A binder for this site on a bacterial peroxiredoxin had to contend with mixed chemistry: a helical surface rich in alanine, phenylalanine and methionine, bordered by aspartates and lysines. Nonpolar side chains generally benefit from being covered, whereas charged ones give up their water at a cost unless they find a partner.

Target sequence: MANKLFMMLQNTTPSNPHALGAPFFQAAAAATMDYEVEVVLTADAGLLMKKGVAENLRVKEGSPKSVYDFIKDAYDAGVVFKVCTPALELNNFTKDDLIEECSGVVGGAYVVEMVMDDDVKTLSY

Starting sequence of the 84-residue helical minibinder: SEKEENRQIIRNAIRLLLELAAQGVTDPEEKARALREYFDELERNGIRLSRKALMFKRLAEEAIRIYPDDIDIWVAQLNELDQQ

Predicted starting complex, target first:
Amino acid sequence: MANKLFMMLQNTTPSNPHALGAPFFQAAAAATMDYEVEVVLTADAGLLMKKGVAENLRVKEGSPKSVYDFIKDAYDAGVVFKVCTPALELNNFTKDDLIEECSGVVGGAYVVEMVMDDDVKTLSY
Amino acid sequence: SEKEENRQIIRNAIRLLLELAAQGVTDPEEKARALREYFDELERNGIRLSRKALMFKRLAEEAIRIYPDDIDIWVAQLNELDQQ
């Protein structure tokens, strides 16, 4: 039975803040259930791992909880965050601009390996 | 194992929320109270909740409050993930 969740975020971006709660709640909740959880952010979703972005986003206007607070909760639950190389290039930022909760950068081959692995459960946002 | 016990505690909380949705409960305060009572009852019966179970409790209570219109769908999706 699969014990790892791989979550790819590419359409859950700063321009659609309401959509940003679901992936981070699901990732954090799965991690509390002792699943090994990894989230890879690509395309414009990669901006969520850039310093200064998520802390200024609210999923719902007036909410006391920022998108960065959702990311921190997931991180504290054990979720591993990584960004795809194309997201850095597309959005003109570097590894030095990543929040500390982001553990690194991966390429497309890594993503394909995870998606094609029968022992890994995959969700896309 | 401790992993399986923790998983089952959280799984039962998920099923509680799904049962409330199936009964037509929409009030976030009613859902939050039911969830809080579930965990309180475990503690009254001598069950020591893990750090991760307490994290789930807090995350779910917050999600119920912040996302009252979406929480039922998210909990259903989490249940489907767990069933595979």

All structures and changes in binding were predicted by computation, and none was measured in the laboratory. Each step applied substitutions to the baseline, the best binder design up to that point.

Step 1 tried K52L + L78E, and predicted binding dropped sharply. On binder helix 3, K52 had formed a salt bridge with target D34 and a hydrogen bond to the backbone of target A31, neither of which a leucine side chain can make. On helix 4, L78 had rested against target A29, while glutamate found no lasting partner. Either the polar or the nonpolar loss could have been responsible.

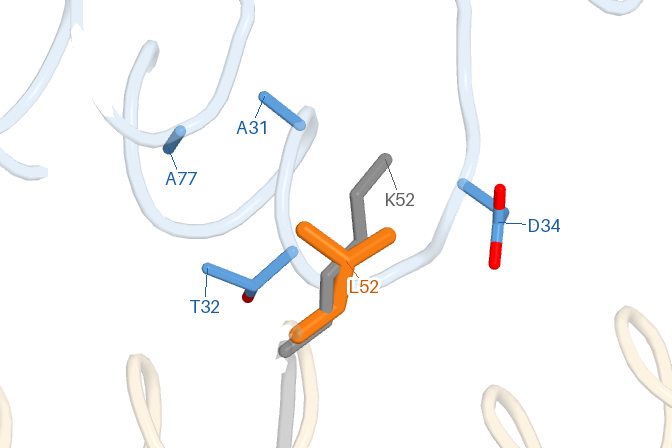
K52L is shown with the old side chain in gray, the new one in orange, and target A31, T32, D34 and A77 in blue. Throughout, dashed lines are the polar contacts of just the one model drawn; the text follows the consensus of the predictions, so the two can differ.

In step 2 of the computational screen, K3E + M55R was predicted to leave binding about unchanged. On helix 1, E3 stayed against target D34 despite their like charges. On helix 3, R55 kept methionine's contacts with target D76 and A77 and added T32, suggesting that arginine's long carbon chain could do similar work. Neither substitution was kept.

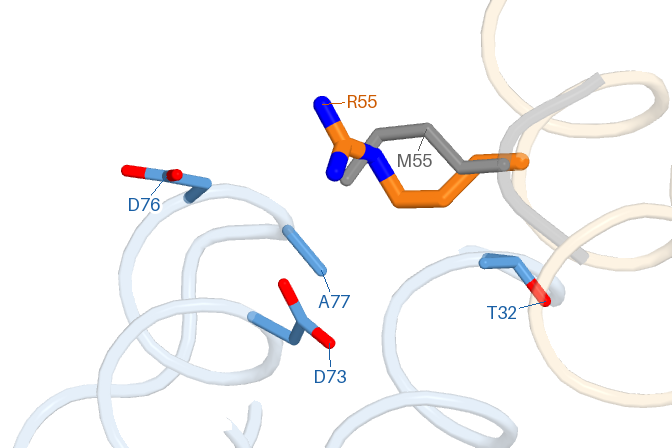
M55R is shown with target T32, D73, D76 and A77.

Introducing Q77Y + L81E in step 3 gave a decline in modelled binding. On helix 4, Q77 had hydrogen-bonded to target Q26; tyrosine bonded to that residue's backbone and spread over target A29, A30 and M33. Glutamate, however, gave up the hold of L81 on target L5 and K121, including a backbone hydrogen bond to K121. That loss probably outweighed any benefit from the ring.

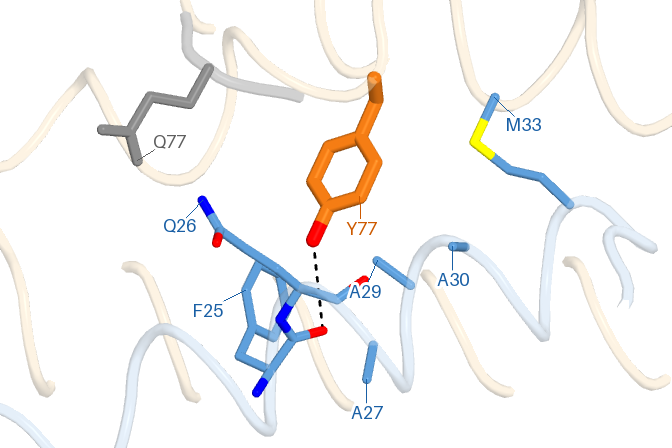
Q77Y is shown with target Q26, A29, A30 and M33, with the old binder laid onto the new pose.

Step 4 tried M55V + A63R, and binding fell steeply, per the model. The shorter valine reached target T32 but no longer D76 or A77. Farther along helix 3, R63 kept alanine's contact with target F25 and added F70 and a salt bridge to D73. These gains did not rescue the pair, perhaps because burying a charge beside the aromatic rings was costly.

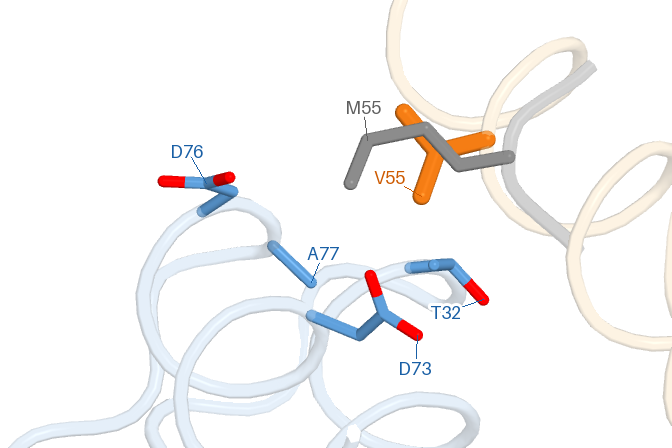
M55V is shown with target T32, D73, D76 and A77.

In step 5, K3R + D70E was predicted to strengthen binding. Arginine lay against target D34 much as lysine had. On helix 4, D70 had made no persistent contact, and the longer glutamate only grazed target H18. These small differences did not explain the gain. Both substitutions were carried into the new baseline.

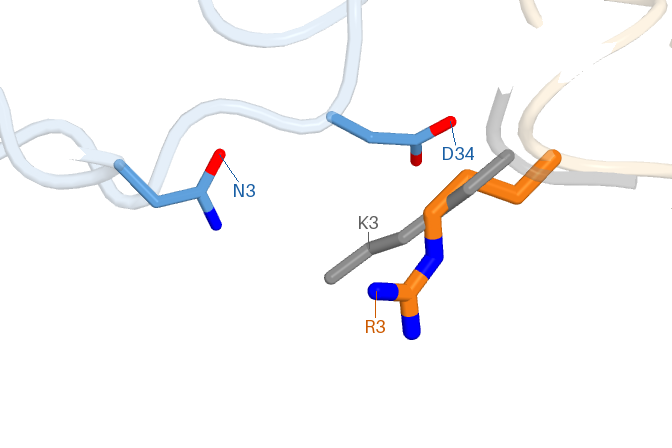
K3R is shown with target N3 and D34.

Introducing M55S + L59W in step 6 produced a large decline in predicted binding. Serine, like valine earlier, lost the contacts of M55 with target D76 and A77. One helical turn away, W59 kept leucine's contacts with target A28 and D73 and added F25, but the salt bridge from binder R58 to target D73 disappeared. Too little reach at position 55 and too much bulk at 59 were both plausible causes.

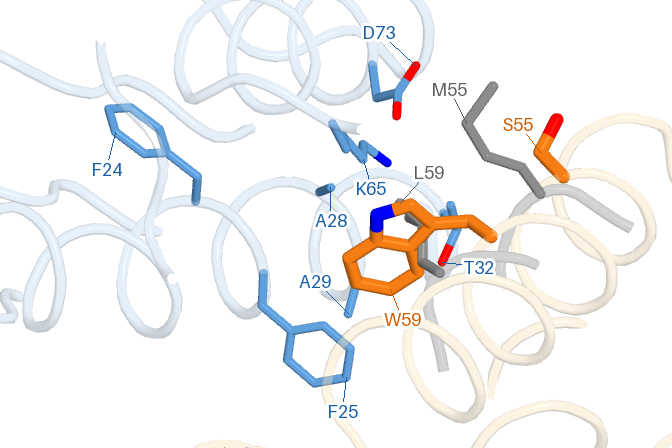
M55S + L59W is shown with target F25, A28, T32 and D73.

Step 7 tried A63E + L81P, and computed binding dropped far below the baseline. Where alanine had touched only target F25, E63 added F70 and a salt bridge to K65, but also approached the like-charged D73. P81 lost leucine's contacts with target L5 and K121. Proline lacks an amide hydrogen and may have distorted the end of helix 4, compounding any repulsion at position 63.

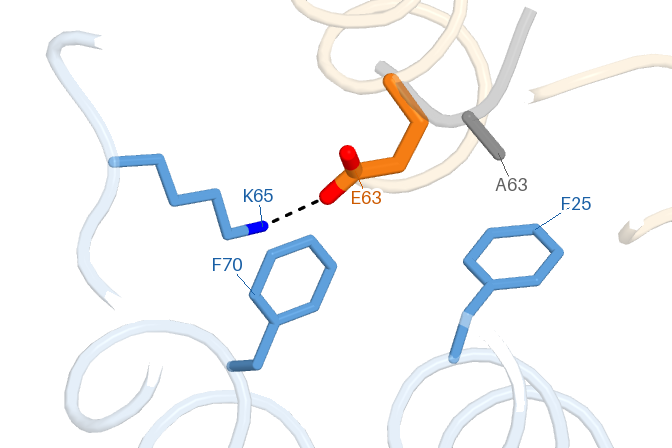
A63E is shown with target F25, K65 and F70.

The screen predicted weaker binding for R7W + I71M in step 8. On helix 1, R7 had hydrogen-bonded to target N3 and the backbone of target M33, whereas tryptophan retained only the packing against M33. Position 71 on helix 4 touched target F25 with either side chain, so the loss of arginine's hydrogen bonds seemed the likelier cause.

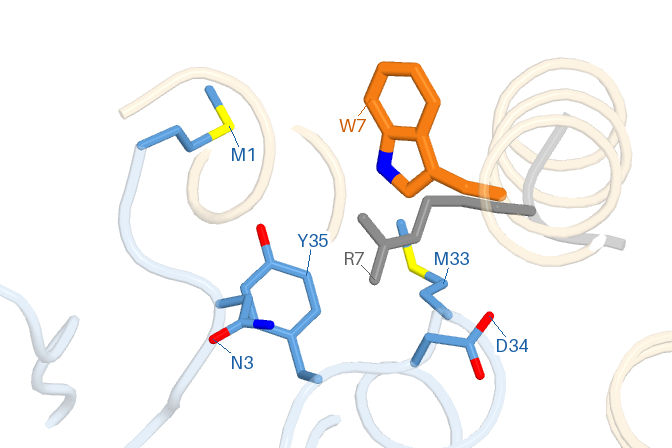
R7W is shown with target N3, M33, D34 and Y35.

Introducing R7I + F56D in step 9 brought a severe decline in predicted binding. The variant could not be placed reliably on the target, so its contacts were unknown. Isoleucine could not have supplied the side-chain hydrogen bonds of R7, and aspartate put a charge where F56, on helix 3, had covered target A29 and T32. Either change might have disrupted the interface.

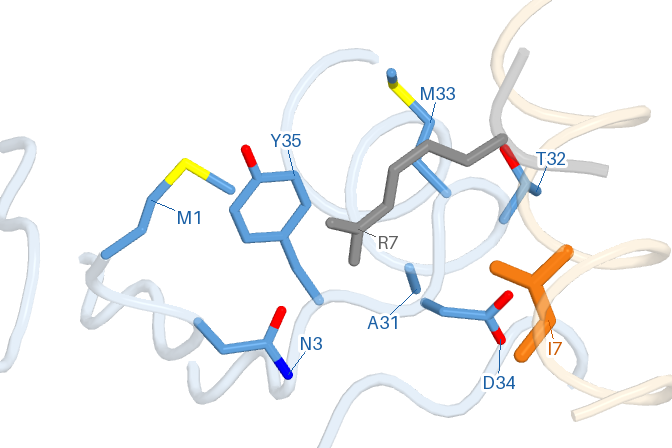
R7I is shown with target N3, M33 and Y35, with the variant laid onto the earlier design's pose.

Step 10 tried R65I + Q84Y, and binding dropped, per the model. Binder position 65, on helix 3, had no stable target contact before or after. At the binder's C terminus, Q84 had brushed target M1 and K121, while tyrosine settled against M1 alone. Contacts were both gained and lost around binder residues 66 to 70, leaving no clear explanation.

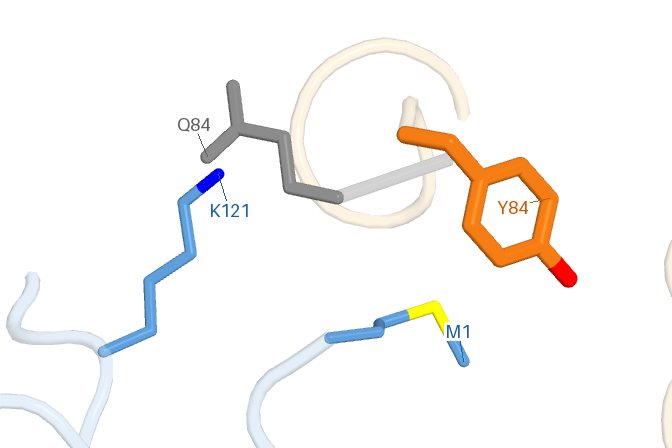
Q84Y is shown with target M1 and K121.

In step 11, R3E + L81A was predicted to weaken binding greatly. Position 3 still lay against target D34. Alanine made only glancing contact with target L123, losing leucine's packing against L5 and K121 and its backbone hydrogen bond. Because E3 had been tolerated in step 2, albeit in a different pair, the shortened side chain at position 81 was the stronger suspect.

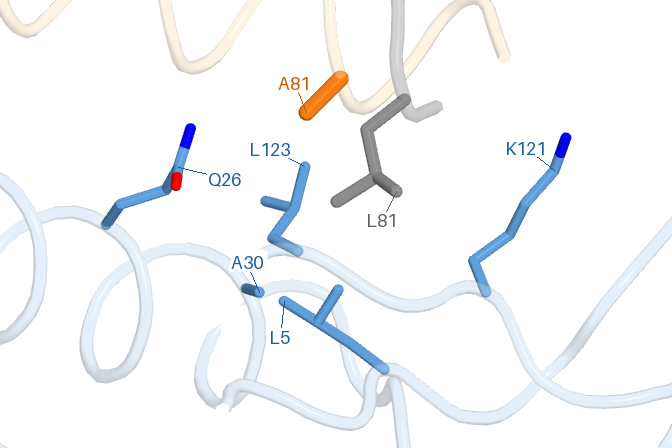
L81A is shown with target L5, K121 and L123.

Introducing A63M + N79H in step 12 gave an improvement in predicted binding. Alanine had touched target F25, and methionine reached both F25 and F70 without the charge that arginine or glutamate had brought. Binder L59 gained target F25 and A29, although it and R58 lost their interactions with target D73. Position 79 on helix 4 had no lasting target contact in either form, so fuller nonpolar packing around M63 was the probable, though not isolated, cause. Both substitutions entered the baseline.

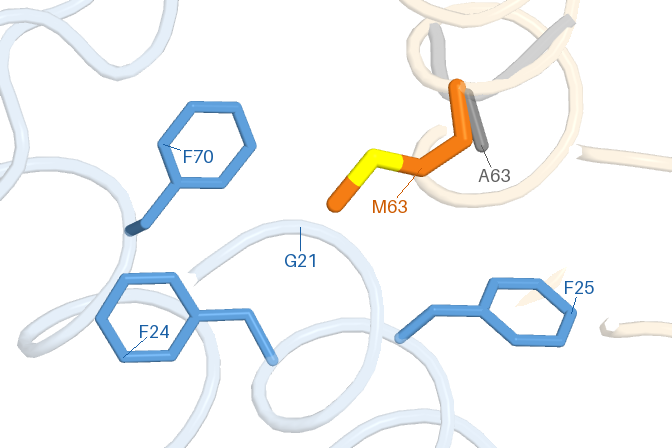
A63M is shown with target G21, F24, F25 and F70.

Step 13 tried M63G + L81F, and modelled binding fell. Glycine gave up methionine's contacts with target F25 and F70, and it also tends to destabilize helices. In this baseline, L81 touched target L5, Y35, K121 and L123; phenylalanine lost L123 and the backbone hydrogen bond to K121. A gap at one position and a poorly fitting ring at the other may both have contributed.

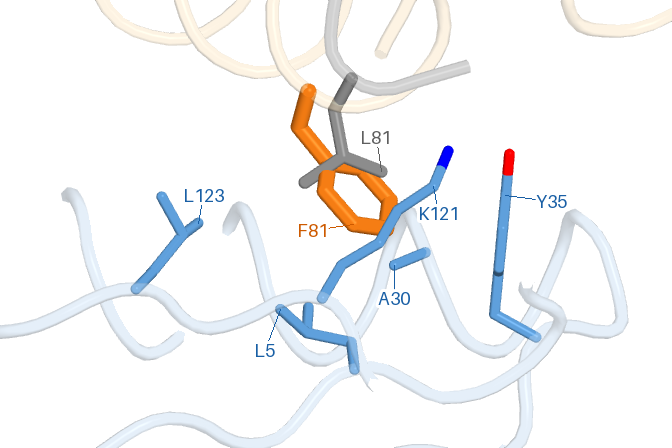
L81F is shown with target L5, Y35, K121 and L123.

In step 14, the screen predicted essentially unchanged binding for R58Y + E62D. On helix 3, R58 had by then only skimmed target D73, so little was apparently lost when tyrosine made no sustained contact. D62 preserved glutamate's salt bridge with target K65 and remained near target D73, suggesting that the shorter acid could serve here. The baseline was retained.

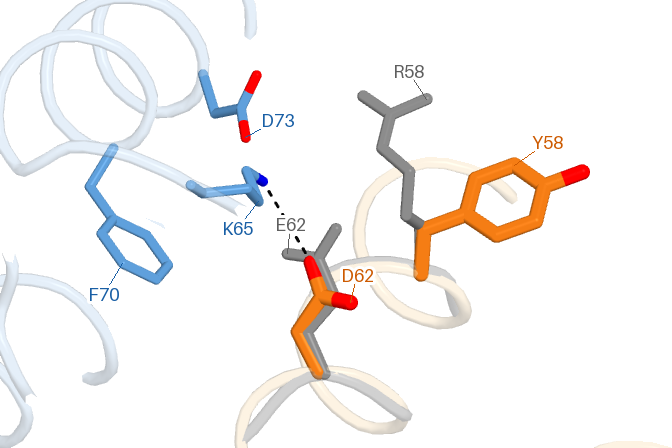
R58Y + E62D is shown with target K65, F70 and D73.

Introducing W74F + L81M in step 15 gave no appreciable shift in predicted binding. On helix 4, F74 lost tryptophan's contact with target G21 but kept A22, F25 and the backbone hydrogen bond to Q26. M81 exchanged target L123 for A30 while preserving leucine's other contacts, including the backbone hydrogen bond to K121. Both appeared to be adequate nonpolar replacements, but neither was carried forward.

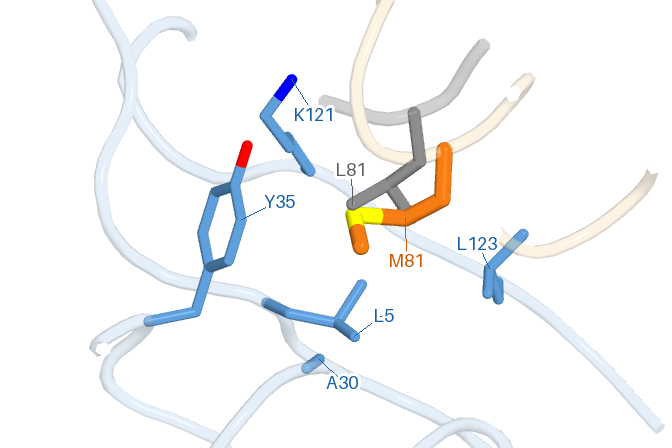
L81M is shown with target L5, A30, Y35, K121 and L123.

Step 16 tried N6Q + Y67F, and computed binding weakened. On helix 1, N6 had hydrogen-bonded to the backbone of target T32, and the longer glutamine did not. In the loop after helix 3, F67 stayed against target G21 and V59 but lost tyrosine's hydrogen bonds to the backbones of H18 and G21. Both changes were chemically modest, yet each seemed to remove a precisely placed polar group.

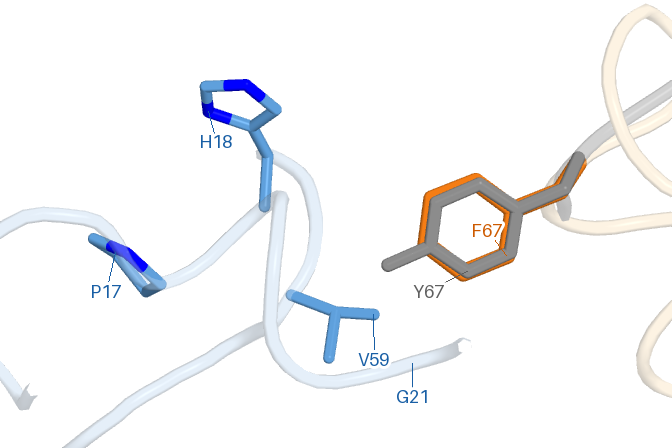
Y67F is shown with target P17, H18, G21 and V59.

In step 17, L81I + Q83M was predicted to weaken binding substantially. Isoleucine kept target L5, Y35 and L123 and added Q26, but lost both the packing and the backbone hydrogen bond at K121. Nearby on helix 4, M83 lost only glutamine's faint contact with target M1. This pointed to shape at position 81, since isoleucine matches leucine in size but branches closer to the backbone.

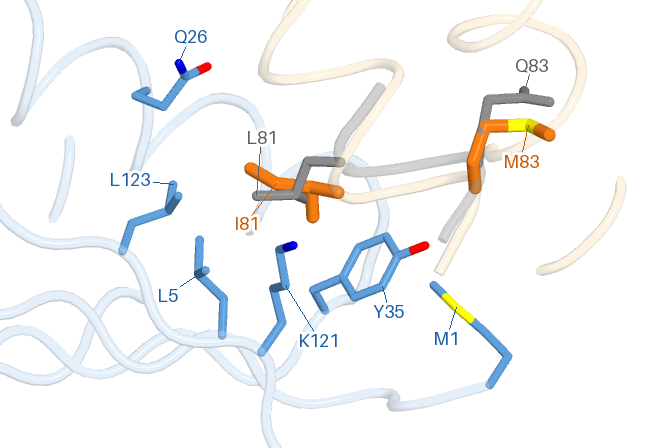
L81I + Q83M is shown with target M1, L5, Q26, Y35, K121 and L123.

The best design overall was the baseline from step 12, which carried K3R + A63M + D70E + N79H. Its predicted binding was far better than that of the starting design, and its interface was modelled with confidence.

Final sequence: SEREENRQIIRNAIRLLLELAAQGVTDPEEKARALREYFDELERNGIRLSRKALMFKRLAEEMIRIYPDEIDIWVAQLHELDQQ

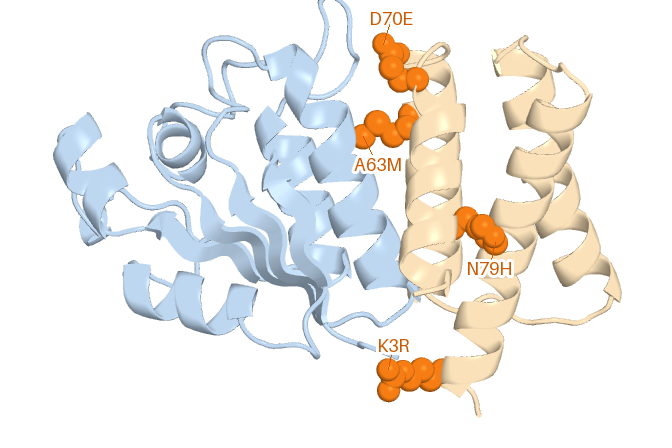
The whole final complex is shown with the target in pale blue, the binder in pale orange, and the side chains that differ from the start as orange spheres.

Taken together, the predictions favored a nonpolar binder face over target F25, A28, A29, M33 and F70, supplied chiefly by I10, F56, L59, M63, W74 and L78. Because substitutions came in pairs, the preferences at single positions remained inferences. Position 63 fared best with methionine, which was long enough to reach both target phenylalanines and carried no charge. Position 81 favored leucine or methionine, the only residues tried that kept the backbone hydrogen bond to target K121. Position 55 favored a long side chain reaching target D76 and A77, and position 74 accepted either tryptophan or phenylalanine.

Around that face, the predictions favored N6, R7 and Y67 as hydrogen-bond partners for the target backbone, with K52 opposite target D34 and an acid at position 62 opposite target K65. They disfavored designs with a charge at binder positions 56, 63, 78 or 81, a short side chain at 55, tryptophan at 59, glycine at 63, or alanine, proline, isoleucine or phenylalanine at 81. Added contacts alone were a poor guide, since several variants gained them while losing a well-placed hydrogen bond or nonpolar anchor and were predicted to bind less well.